Biochemist: The target is 6-carboxytetrahydropterin synthase from Pedomonas, with this sequence: MPYEITKSFLFDAAHQLASNVTPGHIYAGVHGHSFEAELAFAGEPDPETGWVKDLGEIDRILNAIRDQLDHKYLNEVPGLEKPTLENICAWIWNRVQPDLPELVRVTVRRGSFREACTYTGPIA

The starting minibinder is: SRAAREAAAKFVGPEDAELAYQIFLNIYRQSPDLQFEQRDVNDPRELGFPKLMLEAALKNNGLDIKISDDDFRDFFRAFIAAVQQ

This is the structural model for those sequences.
């Protein structure tokens, strides 16, 4: 596909991973990050509208996804019991792709956006 | 600080005040992206997420409690004052 349209949203979330817990440390575990999720949609511009995809439709779907992640303890969000960057990427993909099949990538960034994971969907 | 620990005692009790303080200190140190020092302690909307994080961490440590907005504000104000010194 010759064009990609990208749309991003920010969310703050907390999590606990097993690797963050040292045996015997009662204080370790929960911490939070500011995340950015960037989604890319591939296609050709519609001759009538000039758009690859209506950004308003994308915004509506992504706002619903953001509301499920933002200001949450991710370990208690269904499907994110192990909230690694990889699992957050797949979680977003699985909830967006059915409504927006043009989706080709999800990238989730954290740590002032210095750490990232990109997911391009299941292996065909 | 003593003030933050006394404030913590109001929601976890005196026996767990030090634990709550140390748990929140760890949250603070491990969450620099969230910019706790820049939050307006007089706006409950800005304190809701730090409060949720403390509640989650306390629950993971066997203290399943809900902290009132007023108790958390008093704790958070004293905590930020202590760590900025």
């Amino acid at each position: 596909m010759p064009y990609e349209i990208t749309k991003s949203f920010l969310f703050d979330a907390a999590h606990q991973l097993a690797s963050n817990v040292t045996p015997g440390h009662i204080y370790a575990g929960v911490h939070g990050h500011s995340f950015e999720a960037e989604l890319a949609f591939a296609g050709e511009p519609d001759p009538e509208t000039g758009w690859v995809k209506d950004l308003g439709e994308i915004d509506r779907i992504l706002n619903a996804i953001r509301d499920q992640l933002d200001h949450k303890y991710l370990n208690e969000v269904p499907g994110l019991e192990k909230p690694t960057l990889e699992n957050i990427c797949a979680w977003i993909w699985n909830r967006v792709q059915p409504d927006l099949p043009e989706l080709v990538r999800v990238t989730v960034r954290r740590g002032s956006f210095r750490e990232a994971c990109t997911y391009t969907g299941p292996i065909a | 600080s003593r003030a933050a620990r006394e404030a913590a005692a109001k929601f976890v009790g005196p026996e767990d005040a030090e634990l709550a303080y140390q748990i929140f200190l760890n949250i603070y140190r491990q969450s620099p992206d969230l910019q706790f020092e820049q939050r307006d302690v007089n706006d409950p909307r800005e304190l809701g997420f730090p409060k949720l994080m403390l509640e989650a961490a306390l629950k993971n440590n066997g203290l399943d409690i809900k902290i009132s907005d007023d108790d958390f504000r008093d704790f958070f104000r004293a905590f930020i004052a202590a760590v900025q010194q």

Structural biologist: All the structures and effects we discuss are computed, and none has been measured experimentally.

Biochemist: What does p.Asp33Asn do in the binder's loop?

Structural biologist: Predicted affinity decreases. Binder Asp33 lies against the target's His33 and hydrogen-bonds with its Ser34, Gly111 and Ser112. Asparagine only grazes the site. The two side chains are similar in size, so the carboxylate probably matters.

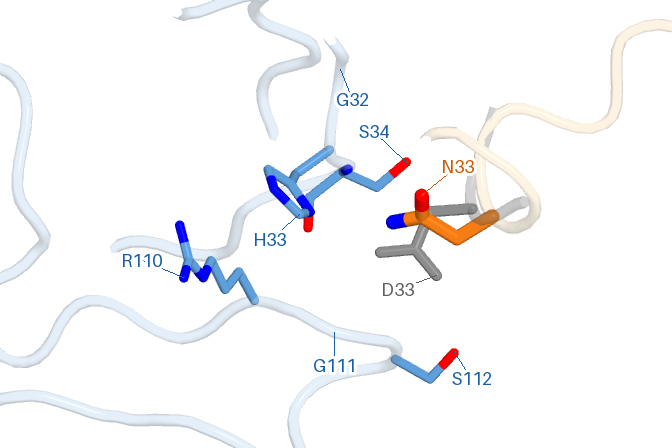
The p.Asp33Asn site near target His33, Ser34, Gly111 and Ser112, with the old side chain gray, the new one orange and target residues blue. These views use one predicted model apiece and draw its polar contacts as dashes; the discussion ignores those that don't recur across predictions.

Biochemist: And p.Ala57Gly + p.Asn60Ser, in helix 3?

Structural biologist: The pair is predicted to be harmless. Glycine gives up most of alanine's contact with target Val30, while serine keeps the hydrogen bond to target Gln16 but drops the one to Tyr73. Binder Ile27 now reaches target Val30, which may compensate. We keep the starting design.

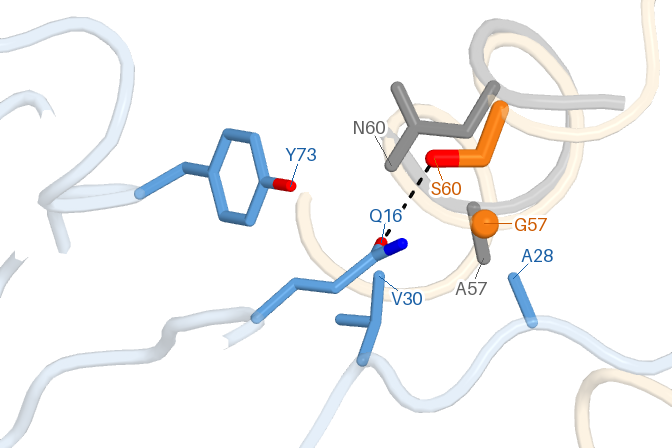
The p.Ala57Gly + p.Asn60Ser sites with target Gln16, Val30 and Tyr73.

Biochemist: What about p.Pro50Phe, in the same helix?

Structural biologist: It is predicted to improve binding and becomes the best design so far. Neither side chain steadily touches the target, so the effect looks indirect. Elsewhere, binder Arg39 gains a salt bridge with target Asp12, and binder Asp33 trades a hydrogen bond to target Ser112 for one to the Ser34 backbone. A few other contacts fade. Replacing proline, which lacks a backbone NH, may let the helix settle differently.

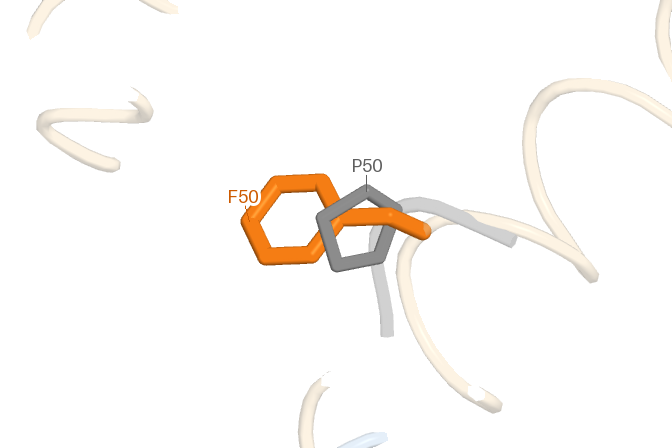
The p.Pro50Phe site, with no target residue close enough to draw.

Biochemist: With Phe50 in place, how does p.Gln22Arg + p.Met53Glu fare?

Structural biologist: It scores below the best design so far. In helix 2, arginine loses glutamine's packing against target Tyr27 and just brushes Ile26. In helix 3, glutamate keeps methionine's contact with target Ala14 but loses Val30. A charge probably suits that nonpolar patch poorly, though either mutation could be responsible.

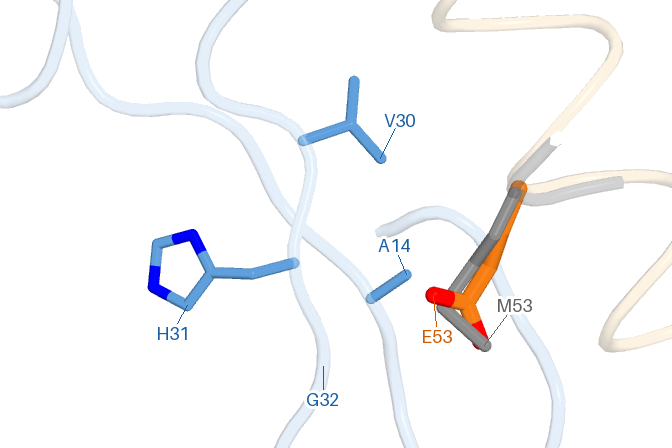
The p.Met53Glu site with target Ala14, Val30 and His31.

Biochemist: What happens with p.Asn26Ser, in helix 2?

Structural biologist: Predicted affinity is essentially unchanged. Binder Asn26 rests on target Tyr27 and hydrogen-bonds to its backbone, whereas the shorter serine only skims Ala28. Binder Leu19 also comes away from target Ile26. These contacts appear to contribute little.

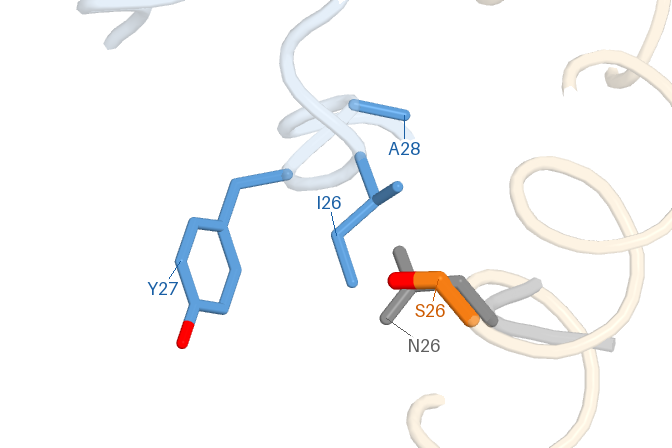
The p.Asn26Ser site with target Ile26, Tyr27 and Ala28.

Biochemist: And p.Asp33His + p.Asn61Val?

Structural biologist: Together they are predicted to impair binding. Histidine keeps the main-chain hydrogen bond to target Ser34 and bonds to Ser112, but loses aspartate's bonds to the Ser34 and Gly111 backbones. Valine, in helix 3, cannot make asparagine's hydrogen bond to the backbone of target Ile26 and loses steady contact. The result fits a preference for aspartate without isolating it.

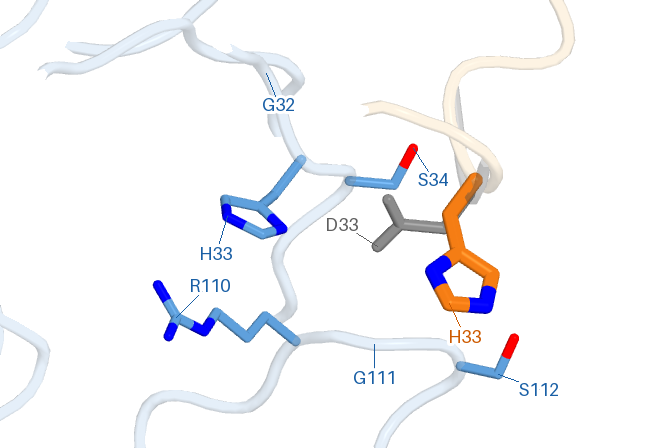
The p.Asp33His site with target His33, Ser34, Gly111 and Ser112.

Biochemist: How does p.Asn60Ser do alone?

Structural biologist: It scores level with the best design so far. Both side chains hydrogen-bond to target Gln16, so a smaller polar residue seems able to do the same job.

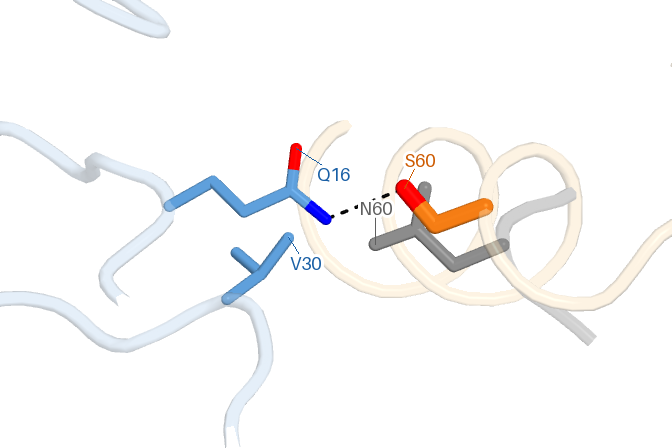
The p.Asn60Ser site with target Gln16 and Val30.

Biochemist: What does p.Leu52Tyr do in helix 3?

Structural biologist: It is predicted to be neutral. Tyrosine preserves leucine's packing against target Tyr73 and reaches on to hydrogen-bond with Glu76. Such a bond may gain little if it merely replaces bonds to water.

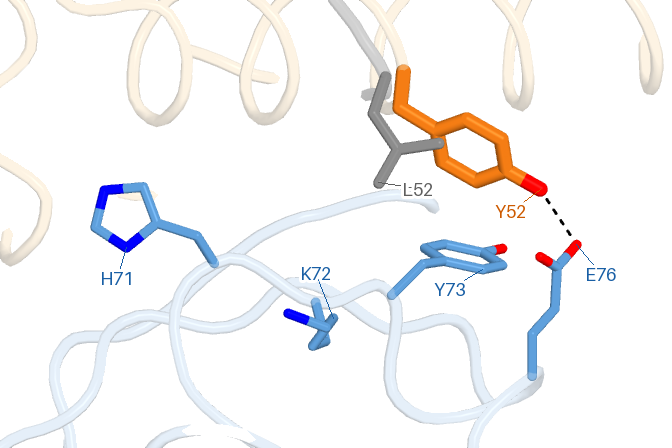
The p.Leu52Tyr site with target Tyr73 and Glu76.

Biochemist: Back in helix 2, what about p.Asn26Val?

Structural biologist: Predicted affinity holds steady. Valine exchanges asparagine's contacts with target Tyr27 for packing against Ile26 and Ala28, and binder Asn61 shifts its hydrogen bond from the target's Ile26 backbone to that of Tyr27. With serine also tolerated, this position looks permissive.

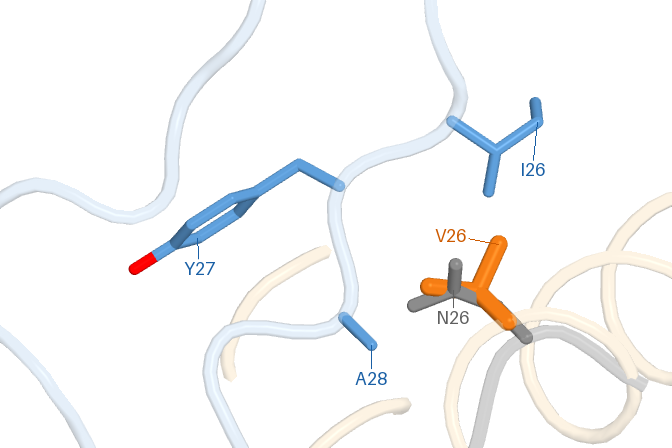
The p.Asn26Val site with target Ile26, Tyr27 and Ala28.

Biochemist: And p.Leu34Met, in the loop?

Structural biologist: That one is predicted to be harmful. Methionine touches the same target residues as leucine, Asp12, Gly32 and His33, and binder Arg45 even gains a hydrogen bond to the target's Asp70 backbone, though it also nears the positive Lys72. The contacts don't clearly explain the loss. Perhaps branched, less flexible leucine fits more snugly.

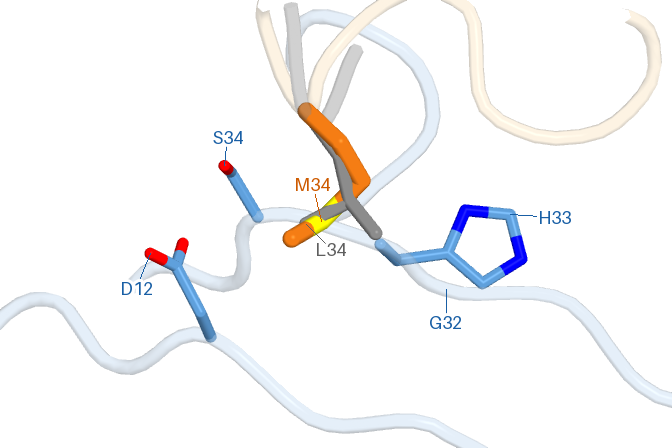
The p.Leu34Met site with target Asp12, Gly32 and His33.

Biochemist: What comes of p.Arg39Ala, further along that loop?

Structural biologist: Predicted affinity decreases. Alanine cannot form arginine's salt bridge with target Asp12, and binder Glu46 also loses a hydrogen bond to target His71. Arginine may both pair with the target's acid and help position that neighboring glutamate.

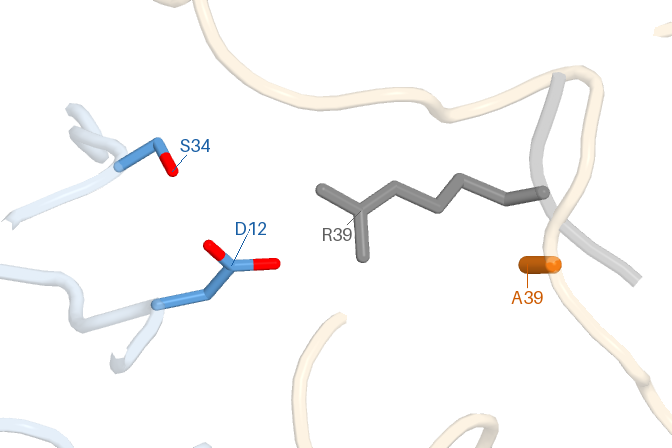
The p.Arg39Ala site with target Asp12 and Ser34.

Biochemist: How about p.Ile23Thr + p.Arg45Asn?

Structural biologist: This mutant scores about the same as the best design so far. Threonine, in helix 2, loses most of isoleucine's packing against target Tyr27. Asparagine, in helix 3, removes a positive charge near target Arg66 and rests on His71. The effects may cancel, or both may be small.

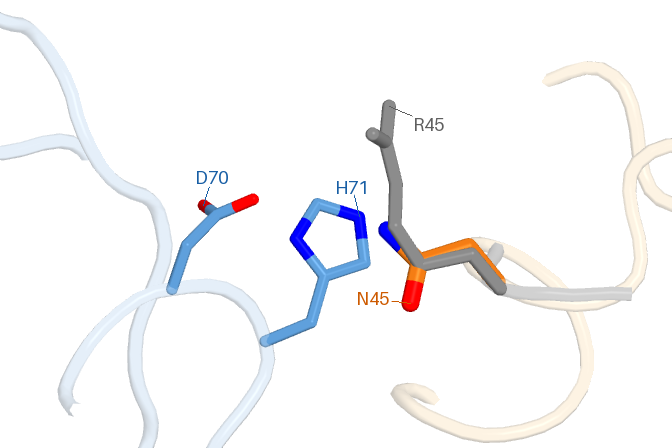
The p.Arg45Asn site with target Asp70 and His71.

Biochemist: What do p.Ala56Leu + p.Asn60Asp do in helix 3?

Structural biologist: Predicted affinity increases, and both are carried forward with Phe50 as the best design so far. Leucine offers a larger nonpolar surface where alanine met target Tyr73, while aspartate gives up the hydrogen bond to target Gln16. Binder Leu52 and Ala57 lose their packing on the target, but binder Asp33 gains a hydrogen bond to target His33 and packs against Gly111. Better coverage of Tyr73 is a plausible reason, though neither mutation can be credited alone.

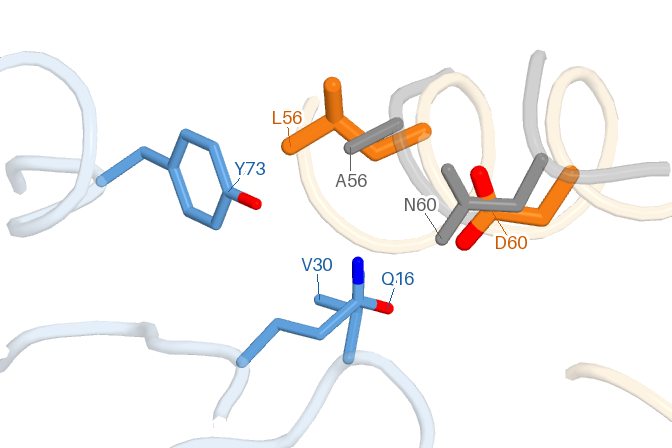
The p.Ala56Leu + p.Asn60Asp sites with target Gln16, Val30 and Tyr73.

Biochemist: On that background, what does p.Glu46Lys do?

Structural biologist: It is predicted to impair binding severely. Binder Glu46 sits near the like-charged target Asp12, so a reversal might look attractive, but it also packs against target His71 and hydrogen-bonds to it. Lysine hardly reaches that histidine, and the salt bridge from binder Arg39 to target Asp12 disappears. Glutamate probably supports a polar network worth more than any repulsion costs.

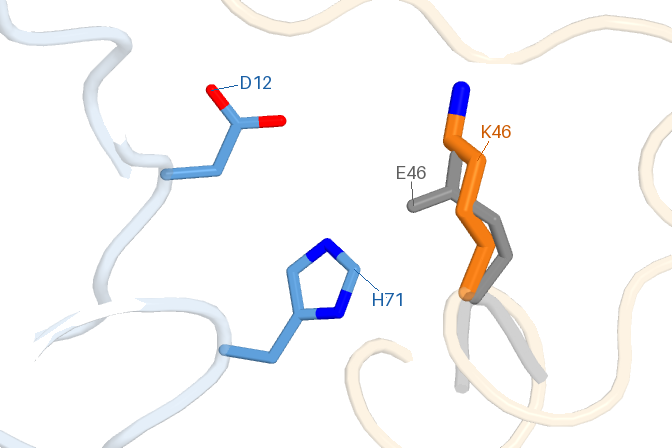
The p.Glu46Lys site with target Asp12 and His71.

Biochemist: And p.Asp33Gln + p.Glu46Tyr?

Structural biologist: The mutant scores far below the best design so far. Glutamine keeps hydrogen bonds to target Ser34 but loses those to His33 and Gly111. Tyrosine lies against target His71 without glutamate's hydrogen bond, and binder Arg45 loses a salt bridge with target Asp70. The blame can't be divided, but replacing either acid alone was also predicted to be harmful.

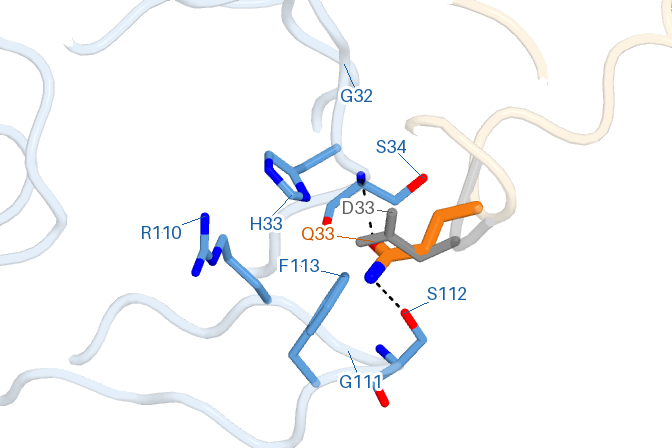
The p.Asp33Gln site with target His33, Ser34, Gly111 and Ser112.

Biochemist: What about p.Arg45Lys + p.Leu56Gln?

Structural biologist: They are predicted to be harmless but bring no gain, so we don't keep them. Lysine retains arginine's salt bridge with target Asp70 and its packing on His71, losing the hydrogen bond to the Asp70 backbone. Glutamine still covers target Tyr73 and adds Val30, while binder Leu52 and Ala57 regain their contacts. Position 56 apparently need not be strictly nonpolar.

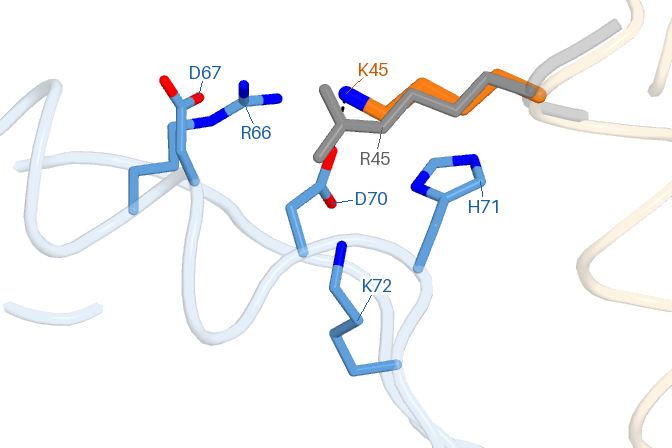
The p.Arg45Lys site with target Arg66, Asp70 and His71.

Biochemist: Which design is best overall?

Structural biologist: The one carrying p.Pro50Phe + p.Ala56Leu + p.Asn60Asp. It scores far above the start, and its interface is predicted with confidence. Its sequence is: SRAAREAAAKFVGPEDAELAYQIFLNIYRQSPDLQFEQRDVNDPRELGFFKLMLELALKDNGLDIKISDDDFRDFFRAFIAAVQQ

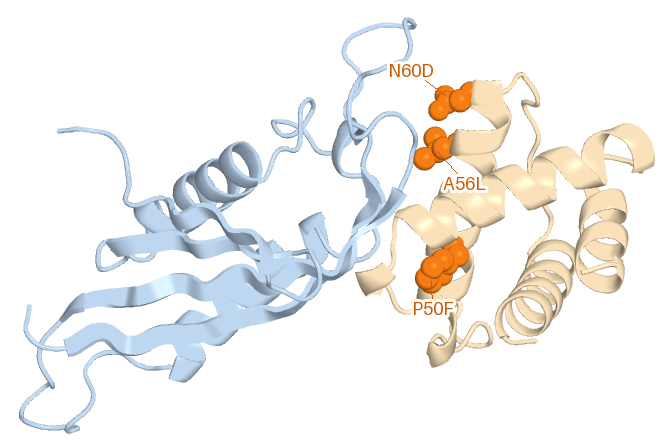
The final complex, with the target pale blue, the binder pale orange and the side chains that differ from the start as orange spheres.

Biochemist: So what does this target want from a binder?

Structural biologist: The predictions favor a precisely fitted loop beside a helix. In the binder's loop, that means aspartate at 33 to hydrogen-bond with target His33, Ser34 and Gly111, leucine at 34 against target Asp12, Gly32 and His33, and arginine at 39 to pair with target Asp12. Binder Gln30 and Ser31 meet target His31 and Gly32, but were never varied.

In the binder's helix 3, they favor glutamate at 46 for target His71, and phenylalanine over proline at 50. Binder Phe49, also never varied, covers the target from Asp12 to Ala14, along with His71. Methionine at 53 suits target Ala14 and Val30, and leucine or glutamine at 56 suits target Tyr73, though changes at both positions were only seen in pairs. Binder positions 26, 45, 52 and 60 look more tolerant.

The predictions argue against replacing binder Asp33, Leu34 or Arg39, even with a close relative in the first two cases, and most strongly against reversing the charge of binder Glu46 just because a target acid lies nearby.